# Side-chain choices in a nanobody against an ArsR-type protein

The starting design is a nanobody (VHH) modelled against an HTH arsR-type domain-containing protein from Alphaproteobacteria. Its CDR1 and CDR2 loops and part of its framework lie on the target's helices, while CDR3 reaches from the helical surface onto neighbouring strands.

Target sequence: MDAEELLGRAQDASNLMKALAHEGRLMILCHLSSGEKSVTELENLLESRQAAVSQQLARLRLEGLVSARRDGKAIYYTLSDPRARRLVEVIYDMFCNSERR

Starting design: QVQLVESGGGLVQAGGSLRLSCAASGFISSISASGWYRQAPGKQRELVAAITTDGDTLYADFVEGRFTISRGNAKNTVYLQMNSLSVEDTAVYYCLTVDPYVLDDRLPYWGQGTQVTVSS

Folding the sequences together gives this model.
């Protein structure tokens, strides 16, 4: 692996970390690690205003970290990036598990 | 269906500036996110910058403070101010947008791209 290729991989990893370095986005991804959620379910889980959650979902979808599907009248989001899924699972185990502390 | 039209690309000397614009012909809702990707010859498309309707921004590390993404007051236009350009910034720049409530095979919506060429 040459130096230019290594730099590109480091930049990809850095961009993934920057996407996760936001409390609202991290909370969304942690909840999605346990399965698909609708926008409304995420708003209830995060006790957040709908616009804030929806805007963060749009950003995550733009970055390719989540994908959406329709089921009837509802739209459900899931983690779609396998590297993000692995990282979020580790973070969930470290910080979001209700049995910690 | 949203159509995106990029403009503002062109040839510029190193150290110079360009302002890219992206105008949506359809409606970009208050809950959407918009951004810019670029693709240089022989490289994969890479994220440059993203912005939500409430102004939350993201920049790739290679931007190094040189670019600023912003939205127009009417929420149907997105800009990328590019300063201190170098030869490494030469690429086709693509605008895109995402609406979290729109499910469609063509999401995110992409523009046609605008060429930026930086000469040494």
């Amino acid at each position: 692996m040459d130096a230019e290729e290594l730099l590109g991989r480091a930049q990809d990893a850095s961009n993934l970390m920057k996407a996760l370095a936001h409390e609202g986005r991290l909370m969304i991804l942690c909840h999605l690690s346990s399965g698909e959620k609708s926008v409304t379910e995420l708003e209830n889980l995060l006790e957040s205003r709908q616009a804030a959650v929806s805007q963060q979902l749009a950003r995550l979808r733009l970055e390719g970290l989540v994908s959406a599907r329709r089921d009837g009248k509802a739209i459900y989001y899931t983690l779609s990036d396998p590297r993000a899924r692995r990282l979020v699972e580790v973070i969930y185990d470290m910080f979001c598990n209700s049995e910690r502390r | 269906q949203v159509q995106l039209v990029e403009s503002g690309g062109g040839l510029v000397q190193a150290g110079g500036s360009l302002r890219l614009s992206c105008a949506a012909s359809g409606f970009i809702s208050s809950i959407s996110a918009s951004g810019w990707y670029r693709q240089a010859p022989g490289k994969q498309r890479e994220l440059v910058a993203a912005i939500t309707t409430d102004g939350d921004t993201l920049y790739a590390d290679f931007v190094e403070g040189r670019f600023t993404i912003s939205r127009g007051n009417a929420k149907n236009t997105v800009y990328l101010q590019m300063n201190s350009l170098s030869v490494e910034d030469t690429a086709v720049y693509y605008c895109l947008t995402v609406d979290p409530y729109v499910l469609d095979d063509r999401l995110p919506y992409w523009g046609q791209g605008t060429q930026v060429t930086v000469s040494s």

Numbering runs sequentially along each chain, without an antibody scheme. The binder's Ala33, Leu96, Val98 and Pro100 together cover the target helix bearing Ser54, Ala58 and Leu62. Binder Asp56 forms salt bridges with target Arg25 and Arg59, and binder Asp61 forms one with target Lys18.

All structures and effects on binding here are a prediction model's presumably sensible estimates, and none is measured. Each round makes a substitution in the working design, meaning the best so far, and compares the two.

## Round 1: Tyr101Asp

What happens when an aromatic residue in CDR3 becomes a short acid?

The substitution is predicted to be harmful, so Tyr101 stays. The tyrosine rests against target Val39, a hydrophobic partner poorly suited to aspartate. That mismatch is only a possible cause, because the variant cannot be placed reliably enough to read its contacts.

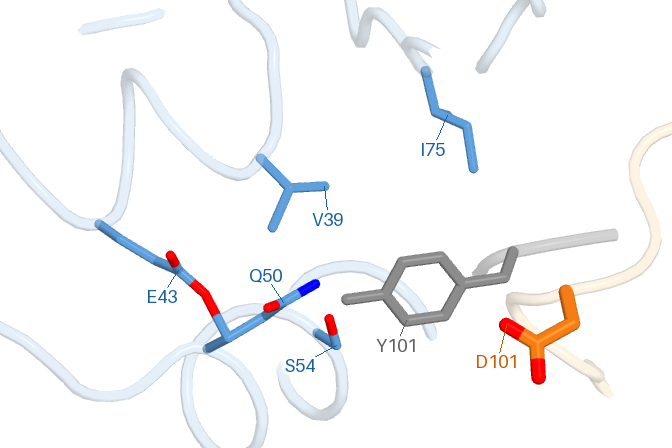
Tyr101Asp, with the old side chain gray, the new one orange, and target Val39, Glu43, Gln50, Ser54 and Ile75 blue. Only one of the repeated predictions is pictured each time, with dashes for its possible hydrogen bonds; the text follows the consensus of the predictions, so the two can differ.

## Round 2: Leu103Glu

How does an acid fare in place of this CDR3 leucine?

It is predicted to be helpful, and Glu103 enters the working design. Leucine lies along target Ala68, Arg69 and Arg70. Glutamate still touches both arginines and adds a salt bridge to Arg70, probably a better match for this positively charged strand. Nearby, binder Tyr101 gains a backbone hydrogen bond to target Arg70, while binder Asp104 meets target Ser67 and pairs its backbone with that of Ala68.

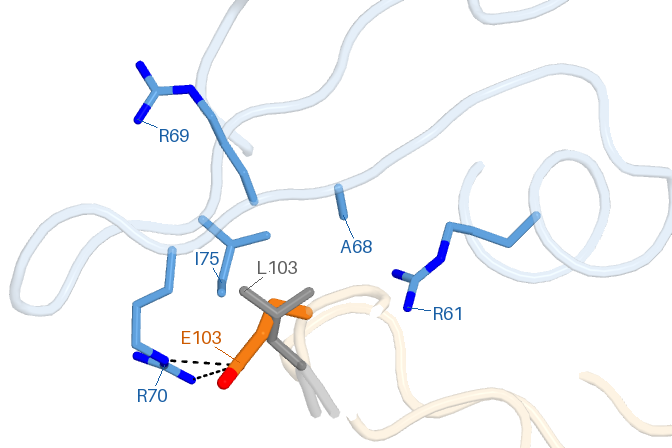
Leu103Glu beside target Arg61, Ala68, Arg69, Arg70 and Ile75.

## Round 3: Tyr101Val

What does a small hydrophobic side chain do at position 101?

Valine is predicted to be harmful and is not kept. In the working design, tyrosine contacts target Val39 and Gln50 and hydrogen-bonds to the latter. Valine retains only the backbone bond to target Arg70, apparently lacking the reach for the rest. In CDR1, Ile31 gains contact with target Ser54 as Ser32 leaves target Gln55.

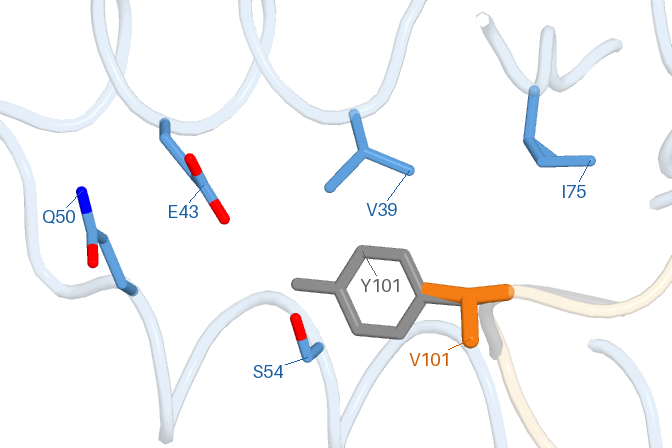
Tyr101Val among target Val39, Glu43, Gln50, Ser54 and Ile75.

## Round 4: Leu107Ser

What follows when a leucine late in CDR3 shrinks to serine?

The change is predicted to be helpful, so Ser107 is carried forward. Leucine leans on target Arg61, whereas the serine variant makes a backbone hydrogen bond to it. A smaller side chain may let the main chain settle closer to the arginine's polar end.

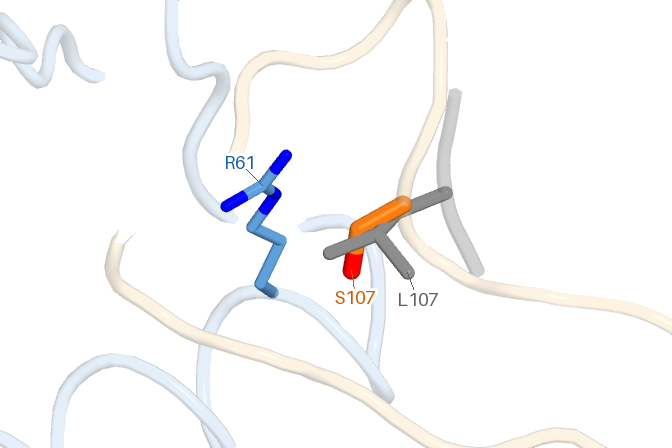
Leu107Ser next to target Arg61.

## Round 5: Leu58Asn

How does an amide compare with leucine in CDR2?

Asparagine is predicted to be helpful and joins the working design. Leucine sits against target Arg59 and Glu63, charged residues to which its side chain cannot hydrogen-bond. Asparagine keeps the Arg59 contact and donates a hydrogen bond to Glu63, which suggests that this patch prefers a polar partner. The binder's framework Leu47 also comes into contact with target Glu63.

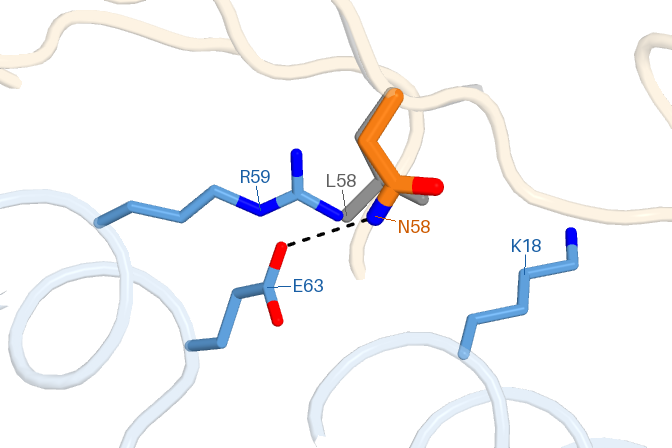
Leu58Asn with target Lys18, Arg59 and Glu63.

## Round 6: Asp54Ser

What is the effect of removing this negative charge from CDR2?

It is predicted to be harmless but no improvement, so Asp54 remains. The aspartate touches target Gln55 and makes a backbone hydrogen bond to it. With serine, the nanobody sits differently and the new residue only grazes target Asp12. Because the whole arrangement changes, these contacts do not explain the similar outcome.

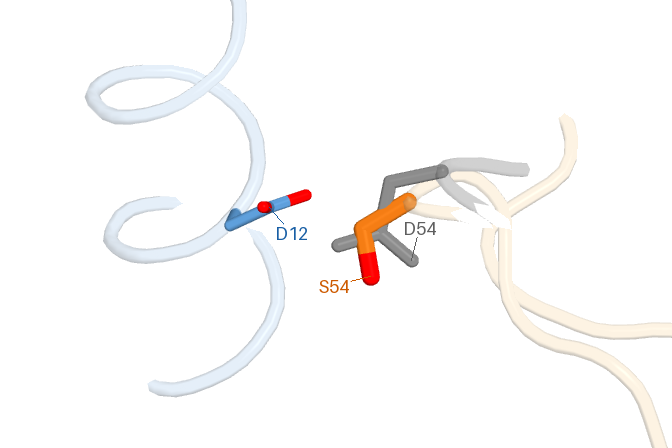
Asp54Ser near target Asp12, with the old binder laid onto the new pose.

## Round 7: Asp104Leu

What happens when this CDR3 acid turns hydrophobic?

The substitution is predicted to be very harmful, and Asp104 stays. Aspartate forms a salt bridge with target Arg61, fits against Ser67 and Ala68, and hydrogen-bonds to the Ala68 backbone through both main chain and side chain. Leucine merely brushes target Arg61 and Ala68, and binder Glu103 loses contact with target Arg69. The carboxylate seems to fasten the loop between helix and strand.

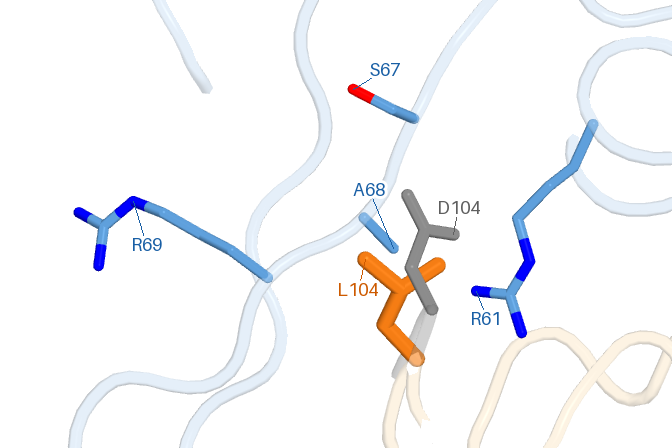
Asp104Leu beside target Arg61, Ser67, Ala68 and Arg69.

## Round 8: Tyr101Asn

How does a neutral polar side chain fare at position 101?

Asparagine is predicted to be harmful, leaving tyrosine in place. Tyr101 now touches and hydrogen-bonds to target Ser54, alongside its backbone bond to target Arg70. Asparagine loses these and hardly reaches target Ile75. With acidic, hydrophobic and polar replacements all falling short, the large aromatic side chain probably matters, even though its partners vary between models.

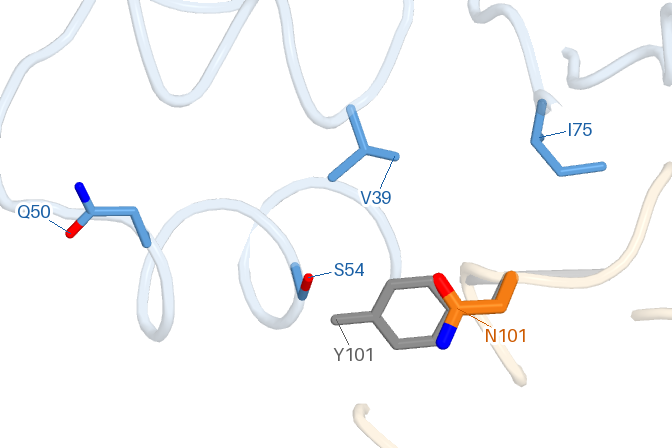
Tyr101Asn among target Val39, Gln50, Ser54 and Ile75.

## Round 9: Leu96Ile

What comes of moving a side-chain branch at the base of CDR3?

The swap is predicted to be harmless, with no clear gain, and the working design keeps Leu96. Both isomers rest on target Leu62, so this contact appears to need hydrophobic bulk more than an exact shape. Elsewhere, binder Thr53 gains a hydrogen bond to target Gln55 while binder Thr52 leaves target Arg59.

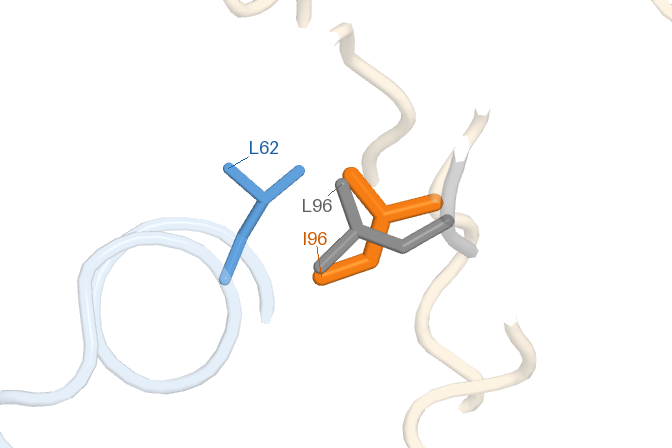
Leu96Ile next to target Leu62.

## Round 10: Val102Gly

What does glycine do in the middle of CDR3?

It is predicted to be strongly harmful, so Val102 is retained. Valine's backbone hydrogen bond to target Arg61 disappears, leaving glycine only faint contact with Arg61 and Ile75. Binder Glu103 also slips off target Arg69, and binder Asp104 loses target Ser67 and its backbone pairing with Ala68. Branched valine likely holds the loop in shape, whereas flexible glycine lets it drift.

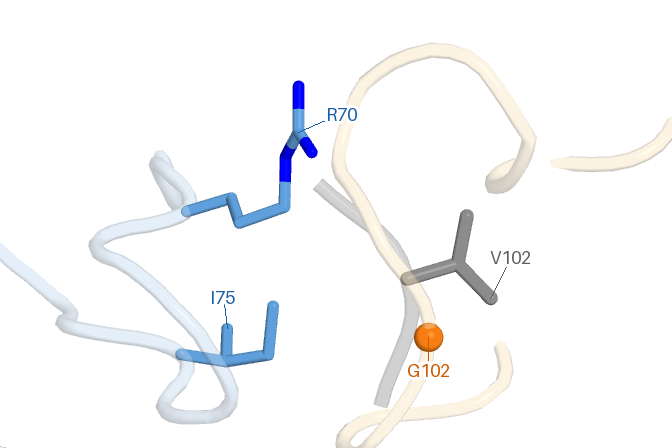
Val102Gly with target Arg70 and Ile75.

## Round 11: Asn58Asp

What changes when the amide at position 58 becomes an acid?

Aspartate is predicted to be harmless, roughly matching Asn58, which stays. It gives up the hydrogen bond to target Glu63 and forms salt bridges with target Arg25 and Arg59. However, binder Asp56 loses its own bridge to Arg59. The two acids may compete for that partner, so that gains and losses cancel.

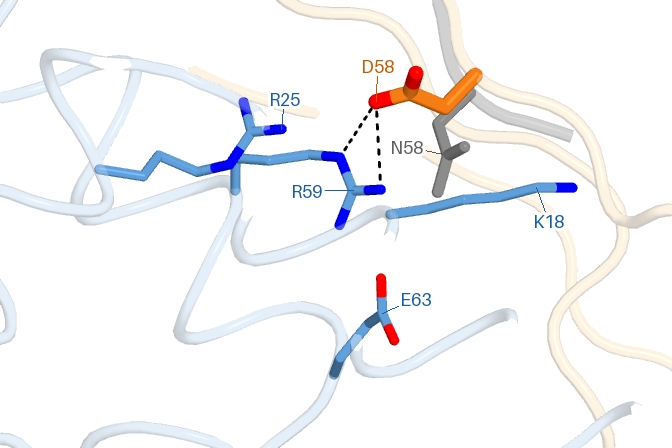
Asn58Asp among target Lys18, Arg25, Arg59 and Glu63.

## Round 12: Ser107Asn

How does a somewhat larger polar residue fare at position 107?

This substitution is predicted to be harmful, and serine remains. Asparagine keeps the backbone bond to target Arg61 and also presses against it. Binder Asp104 loses its salt bridge to that arginine, while binder Glu103 switches its bridge from target Arg70 to Arg61. Since leucine also trails serine, extra bulk here plausibly disturbs the interactions around Arg61.

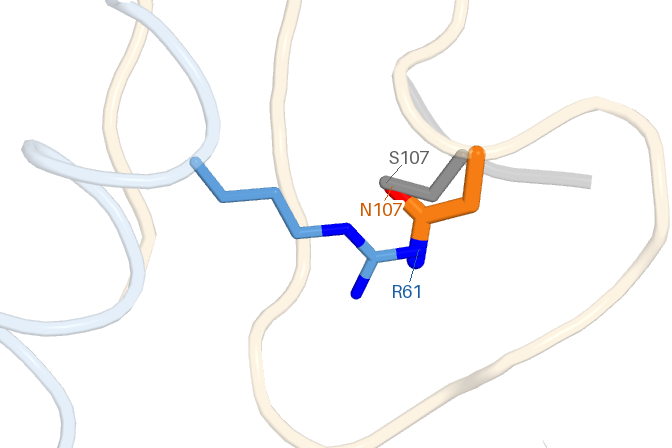
Ser107Asn next to target Arg61.

## Round 13: Ala33Lys

What happens when a CDR1 alanine becomes long and positively charged?

Lysine is predicted to be very harmful, so Ala33 stays. Alanine nestles against target Ala58. Lysine instead contacts target Leu62 and forms a salt bridge with Glu63, with the nanobody in a different pose. There is probably no room for it in the original fit, and the new charge pair does not appear to compensate.

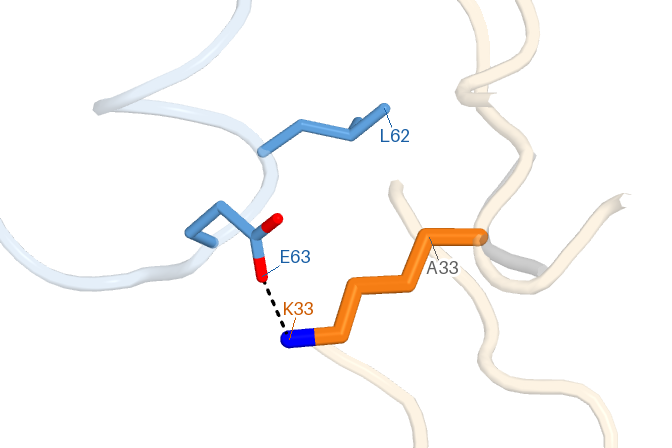
Ala33Lys near target Leu62 and Glu63, with the old binder laid onto the new pose.

## Round 14: Glu103Leu

What does restoring leucine do, now that Ser107 and Asn58 are present?

The reversal is predicted to be harmful, and Glu103 is kept. Leucine spreads over target Ala68, Arg69, Arg70 and Ile75 and makes a backbone hydrogen bond to Arg70. Glutamate's salt bridge to Arg70 and backbone bond to Arg61 are gone, as is binder Asp104's bridge to target Arg61. Charge pairing seems worth more here than broader packing.

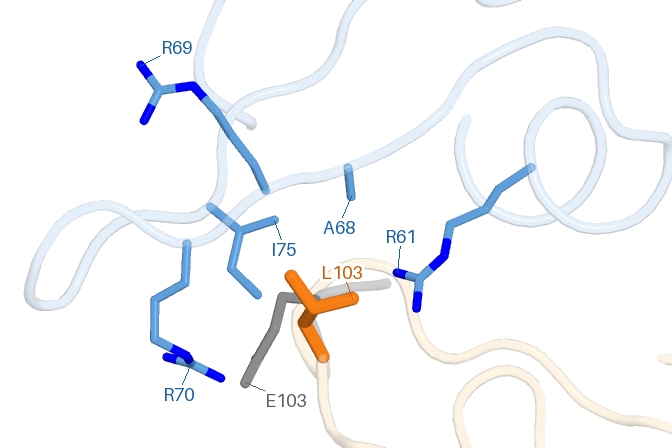
Glu103Leu beside target Arg61, Ala68, Arg69, Arg70 and Ile75.

## Round 15: Asn58Thr

How does a hydroxyl compare with the amide at position 58?

Threonine is predicted to be harmless, without an advantage, so Asn58 stays. It touches target Lys18 and Arg59 and hydrogen-bonds to Arg59 instead of Glu63, while binder Asp56 loses its salt bridge to Arg59. Asparagine, aspartate and threonine perform alike, suggesting that being small and polar counts for more than any particular bond.

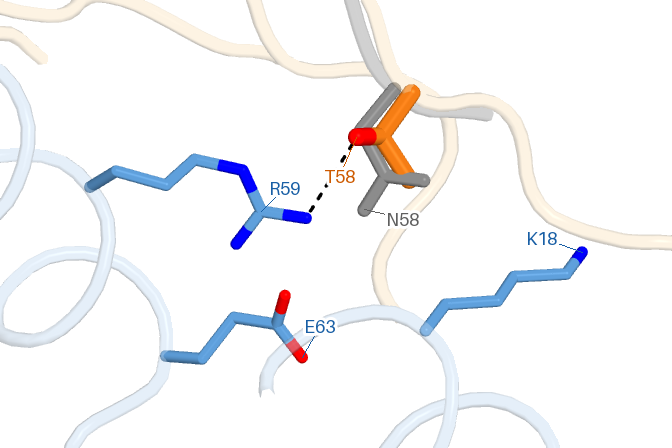
Asn58Thr with target Lys18, Arg59 and Glu63.

## Round 16: Glu103Ile

What is the effect of a beta-branched hydrophobic residue at position 103?

Isoleucine is predicted to be harmful, and glutamate remains. It lies on target Ala68, Arg69 and Ile75 but offers no salt bridge to Arg70. Binder Asp104 also loses its bridge to target Arg61 and its contact with Ser67. As with leucine, the lost charge pairs are the likely cost.

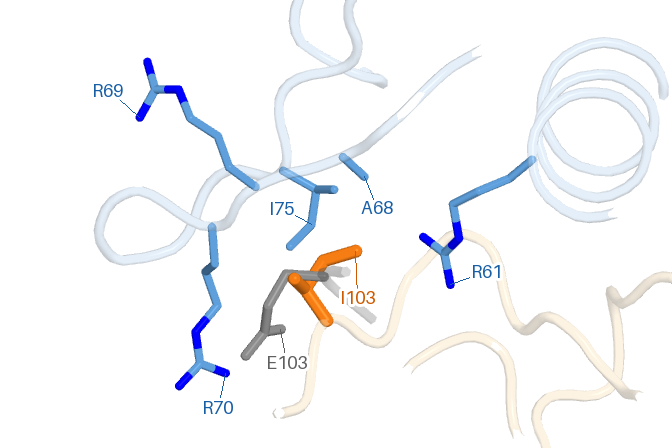
Glu103Ile beside target Arg61, Ala68, Arg69, Arg70 and Ile75.

## The final design

The best design overall carries Leu103Glu + Leu107Ser + Leu58Asn. It is predicted to be far better than the start, with moderate confidence in the modelled interface.

Final sequence: QVQLVESGGGLVQAGGSLRLSCAASGFISSISASGWYRQAPGKQRELVAAITTDGDTNYADFVEGRFTISRGNAKNTVYLQMNSLSVEDTAVYYCLTVDPYVEDDRSPYWGQGTQVTVSS

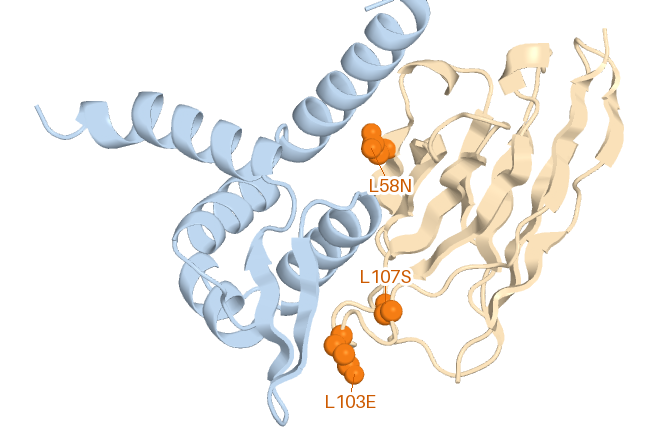
The final complex, with the target pale blue, the binder pale orange and the side chains that differ from the start as orange spheres.

## What this target wants from a binder

The predictions favor an acidic CDR3 facing the target's arginines, with binder Glu103 paired to target Arg70 and binder Asp104 linking target Arg61 to the Ala68 backbone. Around these acids, they favor the large aromatic Tyr101, a shape-holding Val102 and a small Ser107.

On the helical face, the models prefer a tiny side chain at binder position 33, against target Ala58. Leucine or isoleucine at position 96 covers target Leu62. Binder position 58, beside target Arg59, does best with a small polar residue such as asparagine, aspartate or threonine.

The predictions argue against hydrophobic replacements at binder positions 103 and 104, smaller residues at 101, glycine at 102, added bulk at 107 and lysine at 33. They also suggest judging any new salt bridge by what it displaces, since it may take a neighbour's partner or come with a shift of the whole binder.